Mutating a minibinder against a GNAT family N-acetyltransferase

The target is a GNAT family N-acetyltransferase from Aeromonadales.

Target sequence: MYSSRNYQETDFSSLELIYHDSVMGQGRRGYSDEQVQVWAAFPYLFRDDFSRLVRSGYTRVMTLHNIPVAFATLTPDNCVALVYVLAEHSGRGLAGRLCEEMEREARRRGVRCLTTDASVLSRPMFEQRGFRLVDQQQVHKAGLSFTRFIMEKKLD

Starting binder sequence: SEEHDPEKIEALKEEVEEVLDELEEIAKEEGPLIQLLVSIMKGNTRENIANSTPEELTVTYIKDQIPRFRRRFEILVKLSKQ

Backbone model:
């Protein structure tokens, strides 16, 4: 049985591994091997940035038998900035459940608009959750280019 | 104070550069992908130091970059073999 809880500081290295594993296991569906490797290594290449996202945001961790298997982060400015699931546990609706938790927190904050910066791979999941495309950007890192989809969802 | 001693800070910056260059050389033996990842990590480390304010730029902060970089290098190499 999967359960979710708030981030604890002892989870940090597990979140780095979940991020890396998720991208390595799923990224080739839409990205080259080089893109996947650079993207998957983000928590290690840009550790301080990753740490800031996780610690400053509302970060929920999903566990199975007390082992972290997925996580998501809602930023203070109401962006779903991180949603990652171990590849072994993908396709079971865990990303959607975490996204629902991010939406519930945004509603608790009283905001009427939730945003996300989706990848080619995550965009369909966000569309199924009622997010709509607002803009598209190219992000350049180390001579590689990544398409980022700026999406939003209006909350009642 | 010793945390803001300009001579110690400059010596440590040079030591950081030596370590970054050392690990980048070792990365050549791991293959072109690890070499790319280490080059990116090296650039980010340099940017973090260069963008630090004089108050943030302490002996402790700069010293900490060395073991942090070595640990991340080891992790990236290990993950690339899985």
């Amino acid at each position: 049985m999967y359960s979710s809880r708030n981030y604890q500081e002892t989870d940090f290295s597990s979140l780095e591994l979940i991020y890396h594993d998720s991208v390595m296991g799923q990224g080739r569906r839409g990205y080259s091997d080089e893109q996947v490797q650079v993207w998957a290594a983000f928590p290690y290449l840009f550790r301080d940035d990753f740490s800031r996202l996780v610690r400053s945001g509302y970060t929920r961790v999903m566990t199975l038998h007390n082992i972290p298997v997925a996580f998501a982060t809602l930023t203070p400015d109401n962006c779903v900035a991180l949603v990652y699931v171990l590849a072994e546990h993908s396709g079971r609706g865990l990303a959607g459940r975490l996204c629902e938790e991010m939406e519930r927190e945004a509603r608790r904050r009283g905001v009427r608009c939730l945003t996300t910066d989706a990848s080619v791979l995550s965009r369909p999941m966000f569309e199924q959750r009622g997010f709509r495309l607002v803009d598209q950007q190219q992000v350049h890192k180390a001579g590689l280019s990544f398409t980022r989809f700026i999406m939003e969802k209006k909350l009642d | 104070s010793e945390e803001h001693d300009p001579e110690k800070i400059e010596a440590l910056k040079e030591e950081v550069e030596e370590v970054l260059d050392e690990l980048e050389e070792i990365a050549k033996e791991e293959g072109p992908l690890i070499q790319l990842l280490v080059s990116i990590m090296k650039g980010n480390t340099r940017e973090n130091i260069a963008n630090s304010t004089p108050e943030e730029l302490t002996v402790t902060y700069i010293k900490d970059q060395i073991p942090r970089f070595r640990r991340r290098f080891e992790i990236l190499v290990k993950l690339s073999k899985q």

Every structure and binding outcome here is a prediction based on a modelled interface, not a measurement.

Q: What does M to W at position 41, in the binder's second helix, do?

A: The mutant ranks far worse. The binder's M41 rests against the target's L45, and with tryptophan there the complex cannot be modelled with confidence. A rigid double ring may be too bulky for a space that suits a slim, flexible chain. The starting sequence remains the working design.

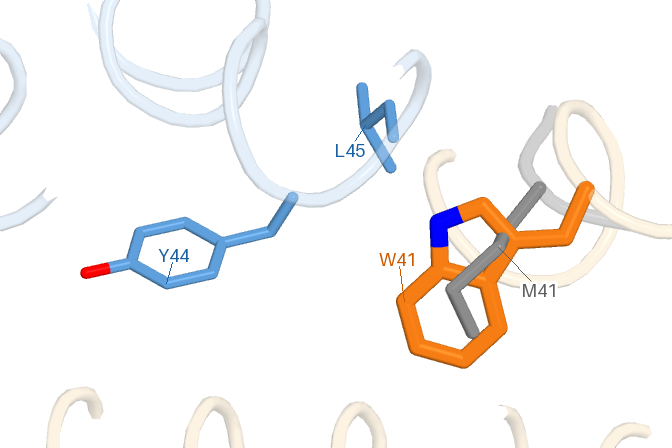
M to W at position 41, with the mutant laid onto the earlier pose, showing the old side chain in gray, the new one in orange and target Y44 and L45 in blue. Here and below, any dashes link polar atoms that lie close in one sampled model; the text counts only contacts that most of the models share.

Q: How does L to F at position 36, in the same helix, fare?

A: It underperforms badly in silico. Binder L36 only grazes target V38 and A142, yet phenylalanine leaves the binder without a reliable placement. Light contact apparently does not guarantee room for a ring, and leucine stays.

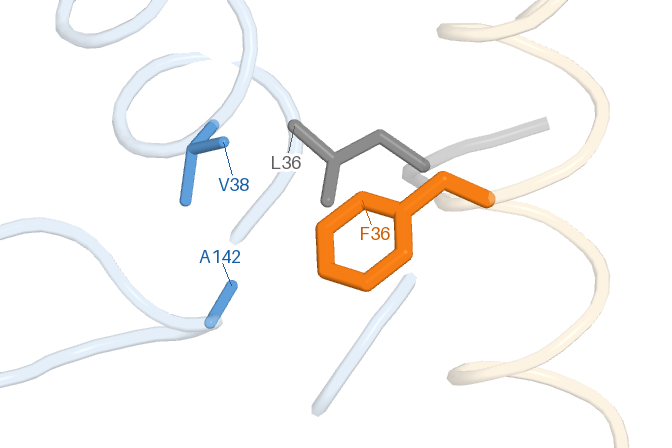
L to F at position 36, beside target V38 and A142.

Q: What about R to E at position 71, in the binder's third helix?

A: The predicted effect is large and positive, and this mutant becomes the working design. Neither side chain makes a lasting contact with the target, although binder R68 now settles against target R47. The benefit may be electrostatic: binder R68, R71 and R72 form a positive cluster near the target's positive R47, and glutamate would ease the repulsion.

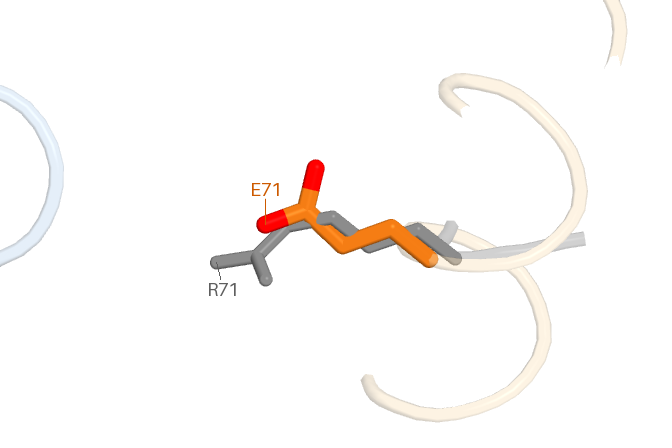
R to E at position 71, with no target residue close enough to draw.

Q: What happens with N to V at position 44, in the second helix?

A: This ranks far below the working design. Valine lies against target F46 as asparagine does, but binder R68 loses its packing against target R47. Valine is nonpolar and branches close to the backbone, which may suit this helical site poorly.

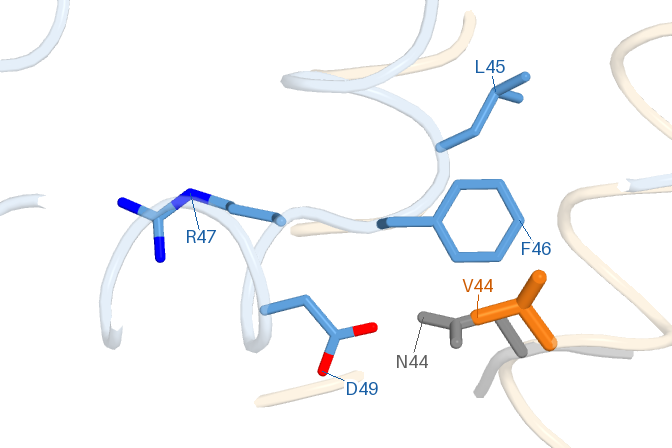
N to V at position 44, near target L45, F46, R47 and D49.

Q: How does R to E at position 72, in the third helix, compare?

A: The predicted effect is strongly negative. Binder R72 forms a salt bridge with target E16 and lies along Y44 and R47, despite sharing the latter's charge. Glutamate pairs with R47 but gives up both E16 and Y44. The new salt bridge seems a poor trade for what the longer arginine can reach.

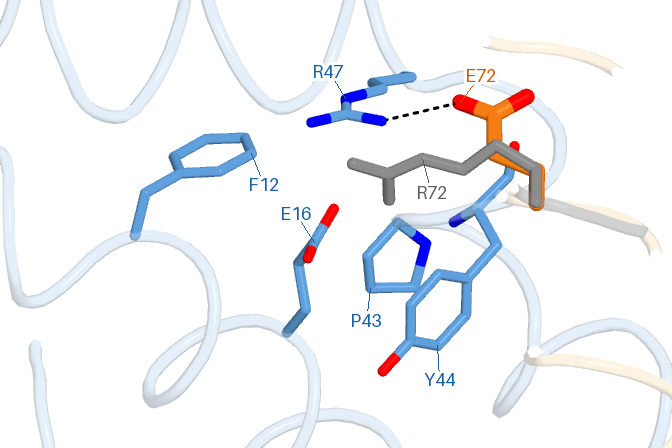
R to E at position 72, with target E16, Y44 and R47 among its neighbours.

Q: What comes of I to Y at position 40, in the second helix?

A: The mutant ranks much worse. Binder I40 nestles among target V38, L45, F46 and A142, whereas the tyrosine version yields no trustworthy arrangement of the complex. This hydrophobic patch probably has trouble accommodating a large ring with a polar tip.

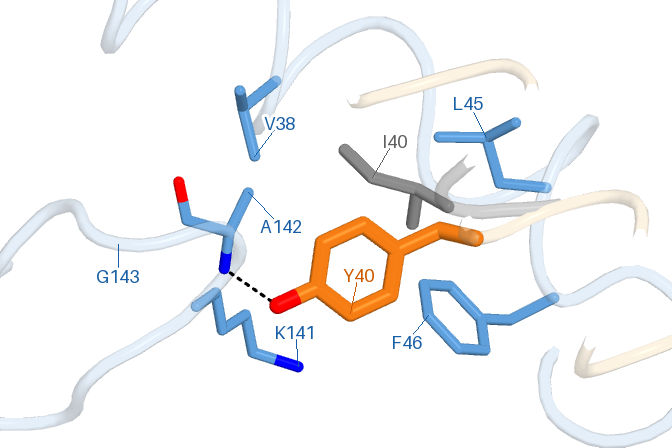
I to Y at position 40, amid target residues including V38, L45, F46 and A142.

Q: What is the effect of M to F at position 41, in the second helix?

A: It underperforms by a wide margin in silico. As with tryptophan, replacing the methionine beside target L45 leaves the binder's placement uncertain. Both aromatic mutants suggest that this spot needs a narrower or more pliable side chain.

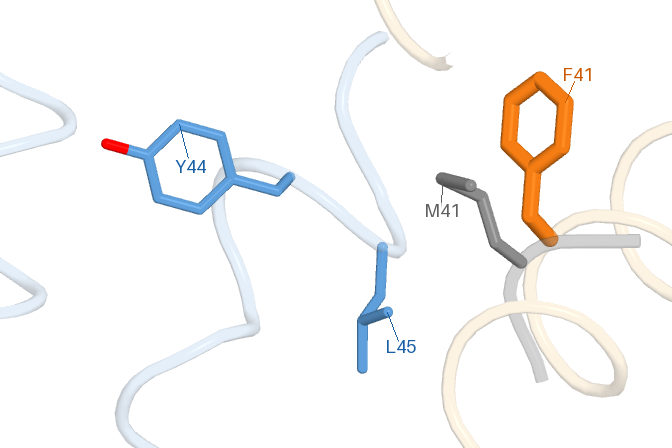
M to F at position 41, with the mutant laid onto the earlier pose beside target Y44 and L45.

Q: Where does N to D at position 44, in the second helix, rank?

A: It ranks about the same, so asparagine stays. Aspartate keeps the contact with target F46 while bringing a negative charge near target D49, at no evident net cost. Its shape is close to asparagine's, which may be why it is tolerated where valine is not.

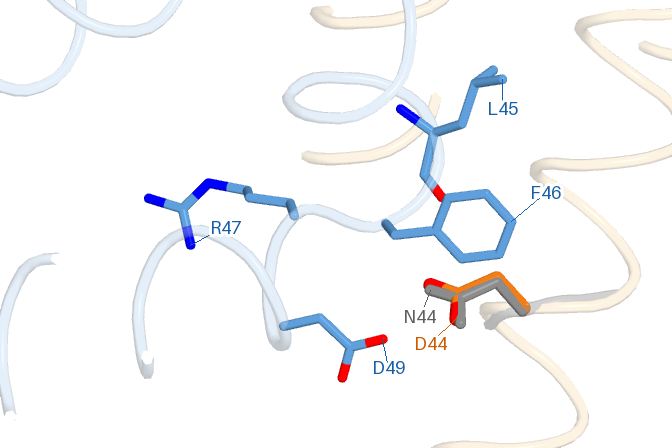
N to D at position 44, alongside target L45, F46, R47 and D49.

Q: How does the binder respond to R to M at position 72, in its third helix?

A: The predicted effect is large and negative. Methionine only brushes target Y44 and R47 and cannot make arginine's salt bridge with E16. Binder L37 also loses contact with target A41, and binder R68 its packing against target R47. Removing the like charge near R47 apparently cannot make up for the looser fit.

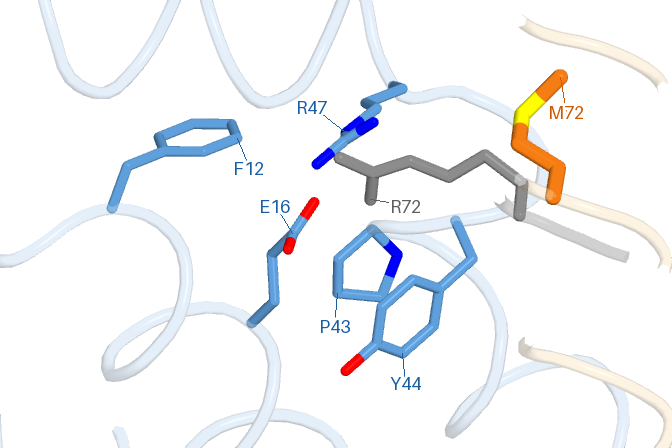
R to M at position 72, near target residues including E16, Y44 and R47.

Q: What does L to R at position 76, in the third helix, do?

A: It ranks far worse. Binder L76 sits against the ring of target Y44, and with arginine no dependable model of the complex emerges. A long, charged side chain is probably hard to bury in this largely nonpolar spot.

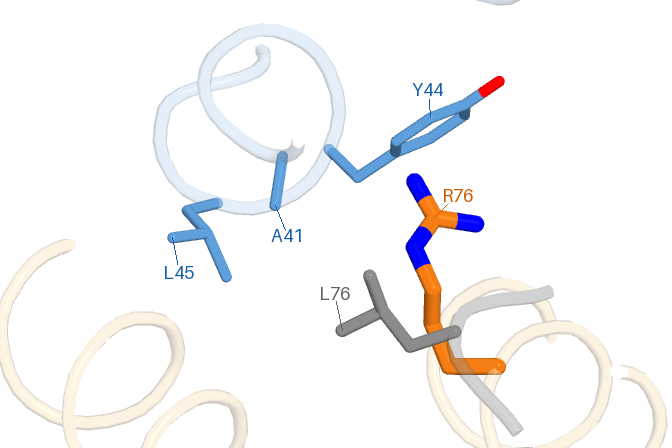
L to R at position 76, with the mutant laid onto the earlier pose beside target A41, Y44 and L45.

Q: And L to M at position 76?

A: This mutant also underperforms heavily in silico. Methionine is hydrophobic like the leucine that meets target Y44, yet the binder again cannot be placed with confidence. Charge alone therefore cannot explain both results, and leucine's branched shape appears to matter.

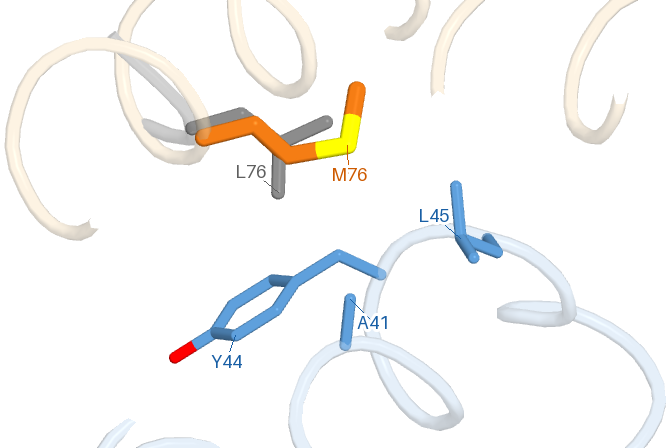
L to M at position 76, next to target A41, Y44 and L45.

Q: What follows from L to F at position 79, near the end of the third helix?

A: The mutant ranks much worse. Phenylalanine touches target H20 and Y44 just as leucine does, but binder L37 loses contact with target A41. The larger ring may nudge the neighbouring helix out of place, though the contacts explain little of so big a drop.

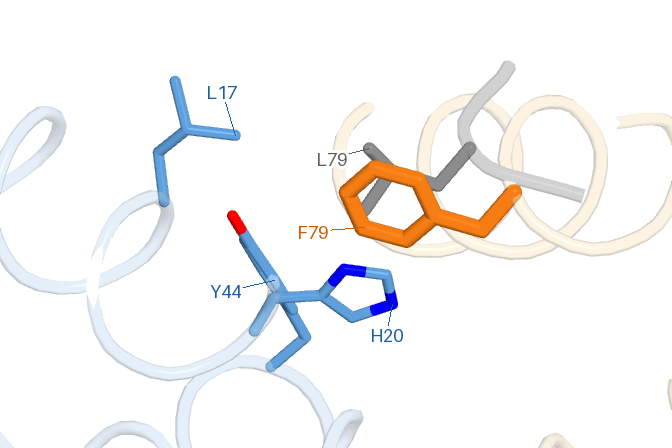
L to F at position 79, beside target L17, H20 and Y44.

Q: How about L to Q at position 79?

A: The predicted effect is sharply negative. Glutamine hydrogen bonds to target H20 and the backbone of Q37 and leans on M24 and Q37, but it leaves Y44. On the second helix, binder L33 takes over target E34 from L36, while binder L37 and I40 both lose target V38. The new hydrogen bonds seem not to repay the lost hydrophobic packing, and leucine stays.

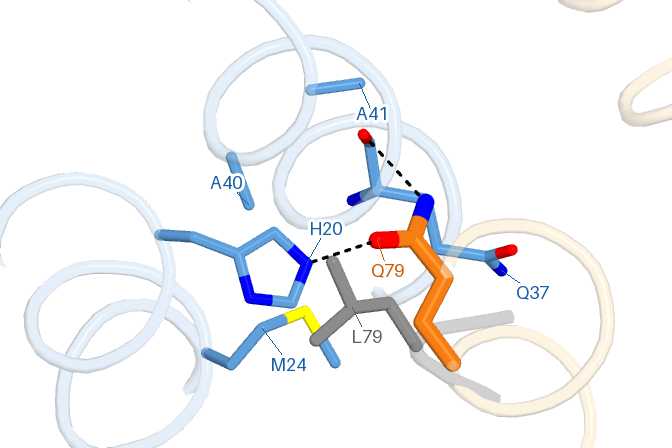
L to Q at position 79, with the old binder laid onto the new pose near target residues including H20, M24 and Q37.

Q: What happens with S to M at position 52, in a binder loop?

A: It outperforms the working design in silico and is carried forward along with E71. Serine has no persistent contact with the target, while methionine just reaches target D48. So faint a touch does not by itself explain the gain.

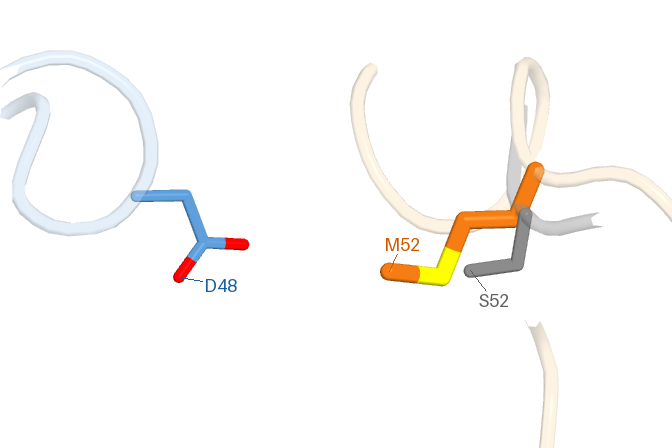
S to M at position 52, near target D48.

Q: How does R to S at position 68, in the third helix, fare?

A: The mutant ranks better and becomes the working design. Binder R68 presses against target R47, putting like charges together, whereas serine hardly reaches it. Binder E71 now forms a salt bridge with R47, and binder M41 regains the contact with target L45 seen at the start. Removing the arginine plausibly relieves repulsion and frees R47 to pair with the glutamate.

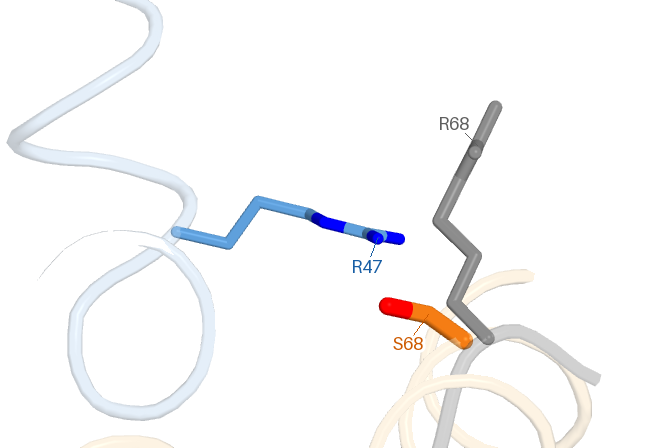
R to S at position 68, beside target R47.

Q: What is the effect of N to E at position 44, in the second helix?

A: The predicted effect is neutral, and asparagine is retained. Like aspartate, glutamate preserves the contact with target F46 and sits near the like-charged D49. The position seems to accept polar side chains of different lengths, even acidic ones.

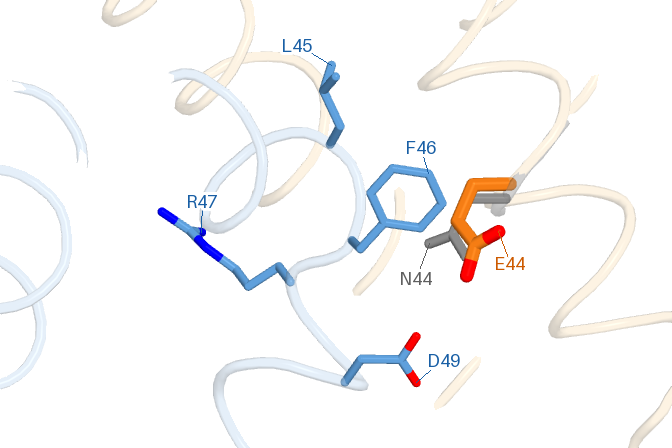
N to E at position 44, with target L45, F46, R47 and D49.

Q: Where does S to D at position 68, in the third helix, rank?

A: It ranks roughly level with the working design, which keeps its serine. Aspartate turns a glancing contact with target R47 into a salt bridge. Since binder E71 already pairs with R47, another acidic partner may have little to add.

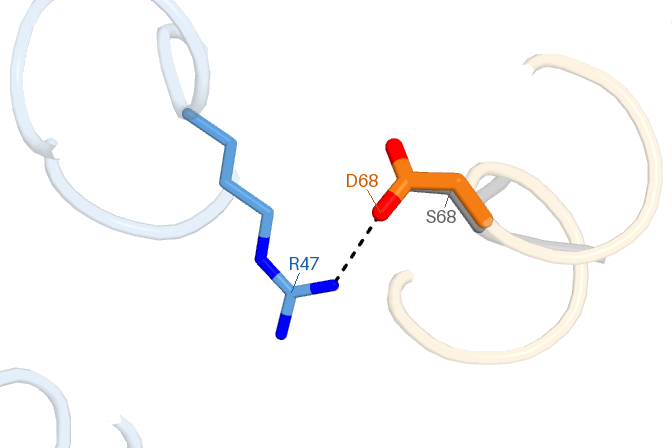
S to D at position 68, next to target R47.

Q: What comes of R to P at position 72, in the third helix?

A: It underperforms severely in silico. In the working design, binder R72 hydrogen bonds to the backbone of target Y44 and lies against Y44 and R47. Proline keeps only the packing against Y44, and the binder shifts, with its L36 leaving target E34 and its Y61 losing both packing and a hydrogen bond with target D48. Proline lacks a backbone NH, so it may distort the helix as well as remove arginine's reach.

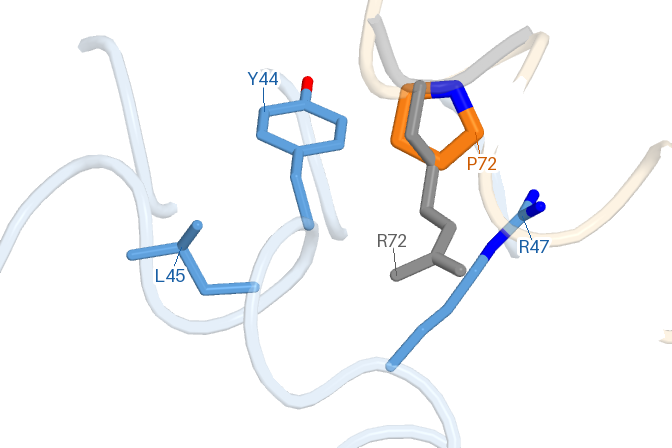
R to P at position 72, near target Y44, L45 and R47.

Q: What does L to K at position 33, early in the second helix, do?

A: The ranking is essentially unchanged, and leucine stays. Lysine rests against target Q37 as leucine does, and binder L79 picks up a contact with target L17. The hydrocarbon stretch of lysine can probably stand in for leucine beside this polar residue.

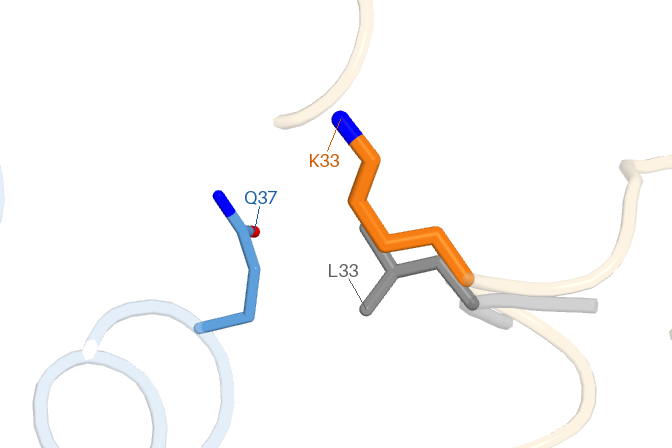
L to K at position 33, beside target Q37.

The best design overall combines R to E at position 71, S to M at position 52 and R to S at position 68. It ranks far better than the start, and its interface is predicted with confidence.

Final binder sequence: SEEHDPEKIEALKEEVEEVLDELEEIAKEEGPLIQLLVSIMKGNTRENIANMTPEELTVTYIKDQIPSFRERFEILVKLSKQ

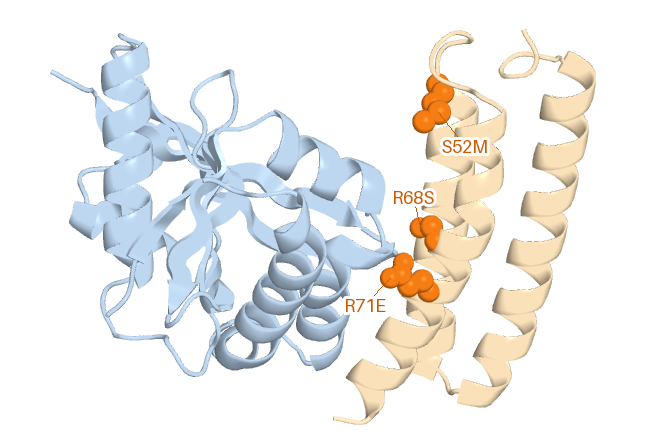
The whole final complex, with the target in pale blue, the binder in pale orange and the side chains that differ from the start as orange spheres.

The predictions favor a binder that covers the target's V38, Y44, L45 and F46 with closely fitting, nonaromatic hydrophobic side chains. On the binder's second helix, L37, I40 and M41 gather around target L45, with L36 alongside at target E34. On the third, I75, L76 and L79 meet target Y44. Positions 37 and 75 are untested, so their role rests on modelled contacts alone. Every aromatic tried at binder positions 36, 40, 41 and 79 ranks far worse, as do arginine or methionine at 76 and glutamine at 79.

Around target R47, the predictions favor less positive charge on the binder, with glutamate at 71 and serine or aspartate at 68. The exception is binder R72, which lies along target Y44 and bonds to its backbone, and which ranks far above glutamate, methionine or proline. Binder N48 and Y61, also untested, hydrogen bond to target D48, and methionine is preferred to serine at nearby position 52.

There is some freedom at binder position 33, which takes leucine or lysine, and at 44, which takes asparagine, aspartate or glutamate but not valine. Across the interface, the predictions favor keeping the snug packing around target V38, Y44 and L45, and avoiding any new salt bridge or hydrogen bond that comes at its expense.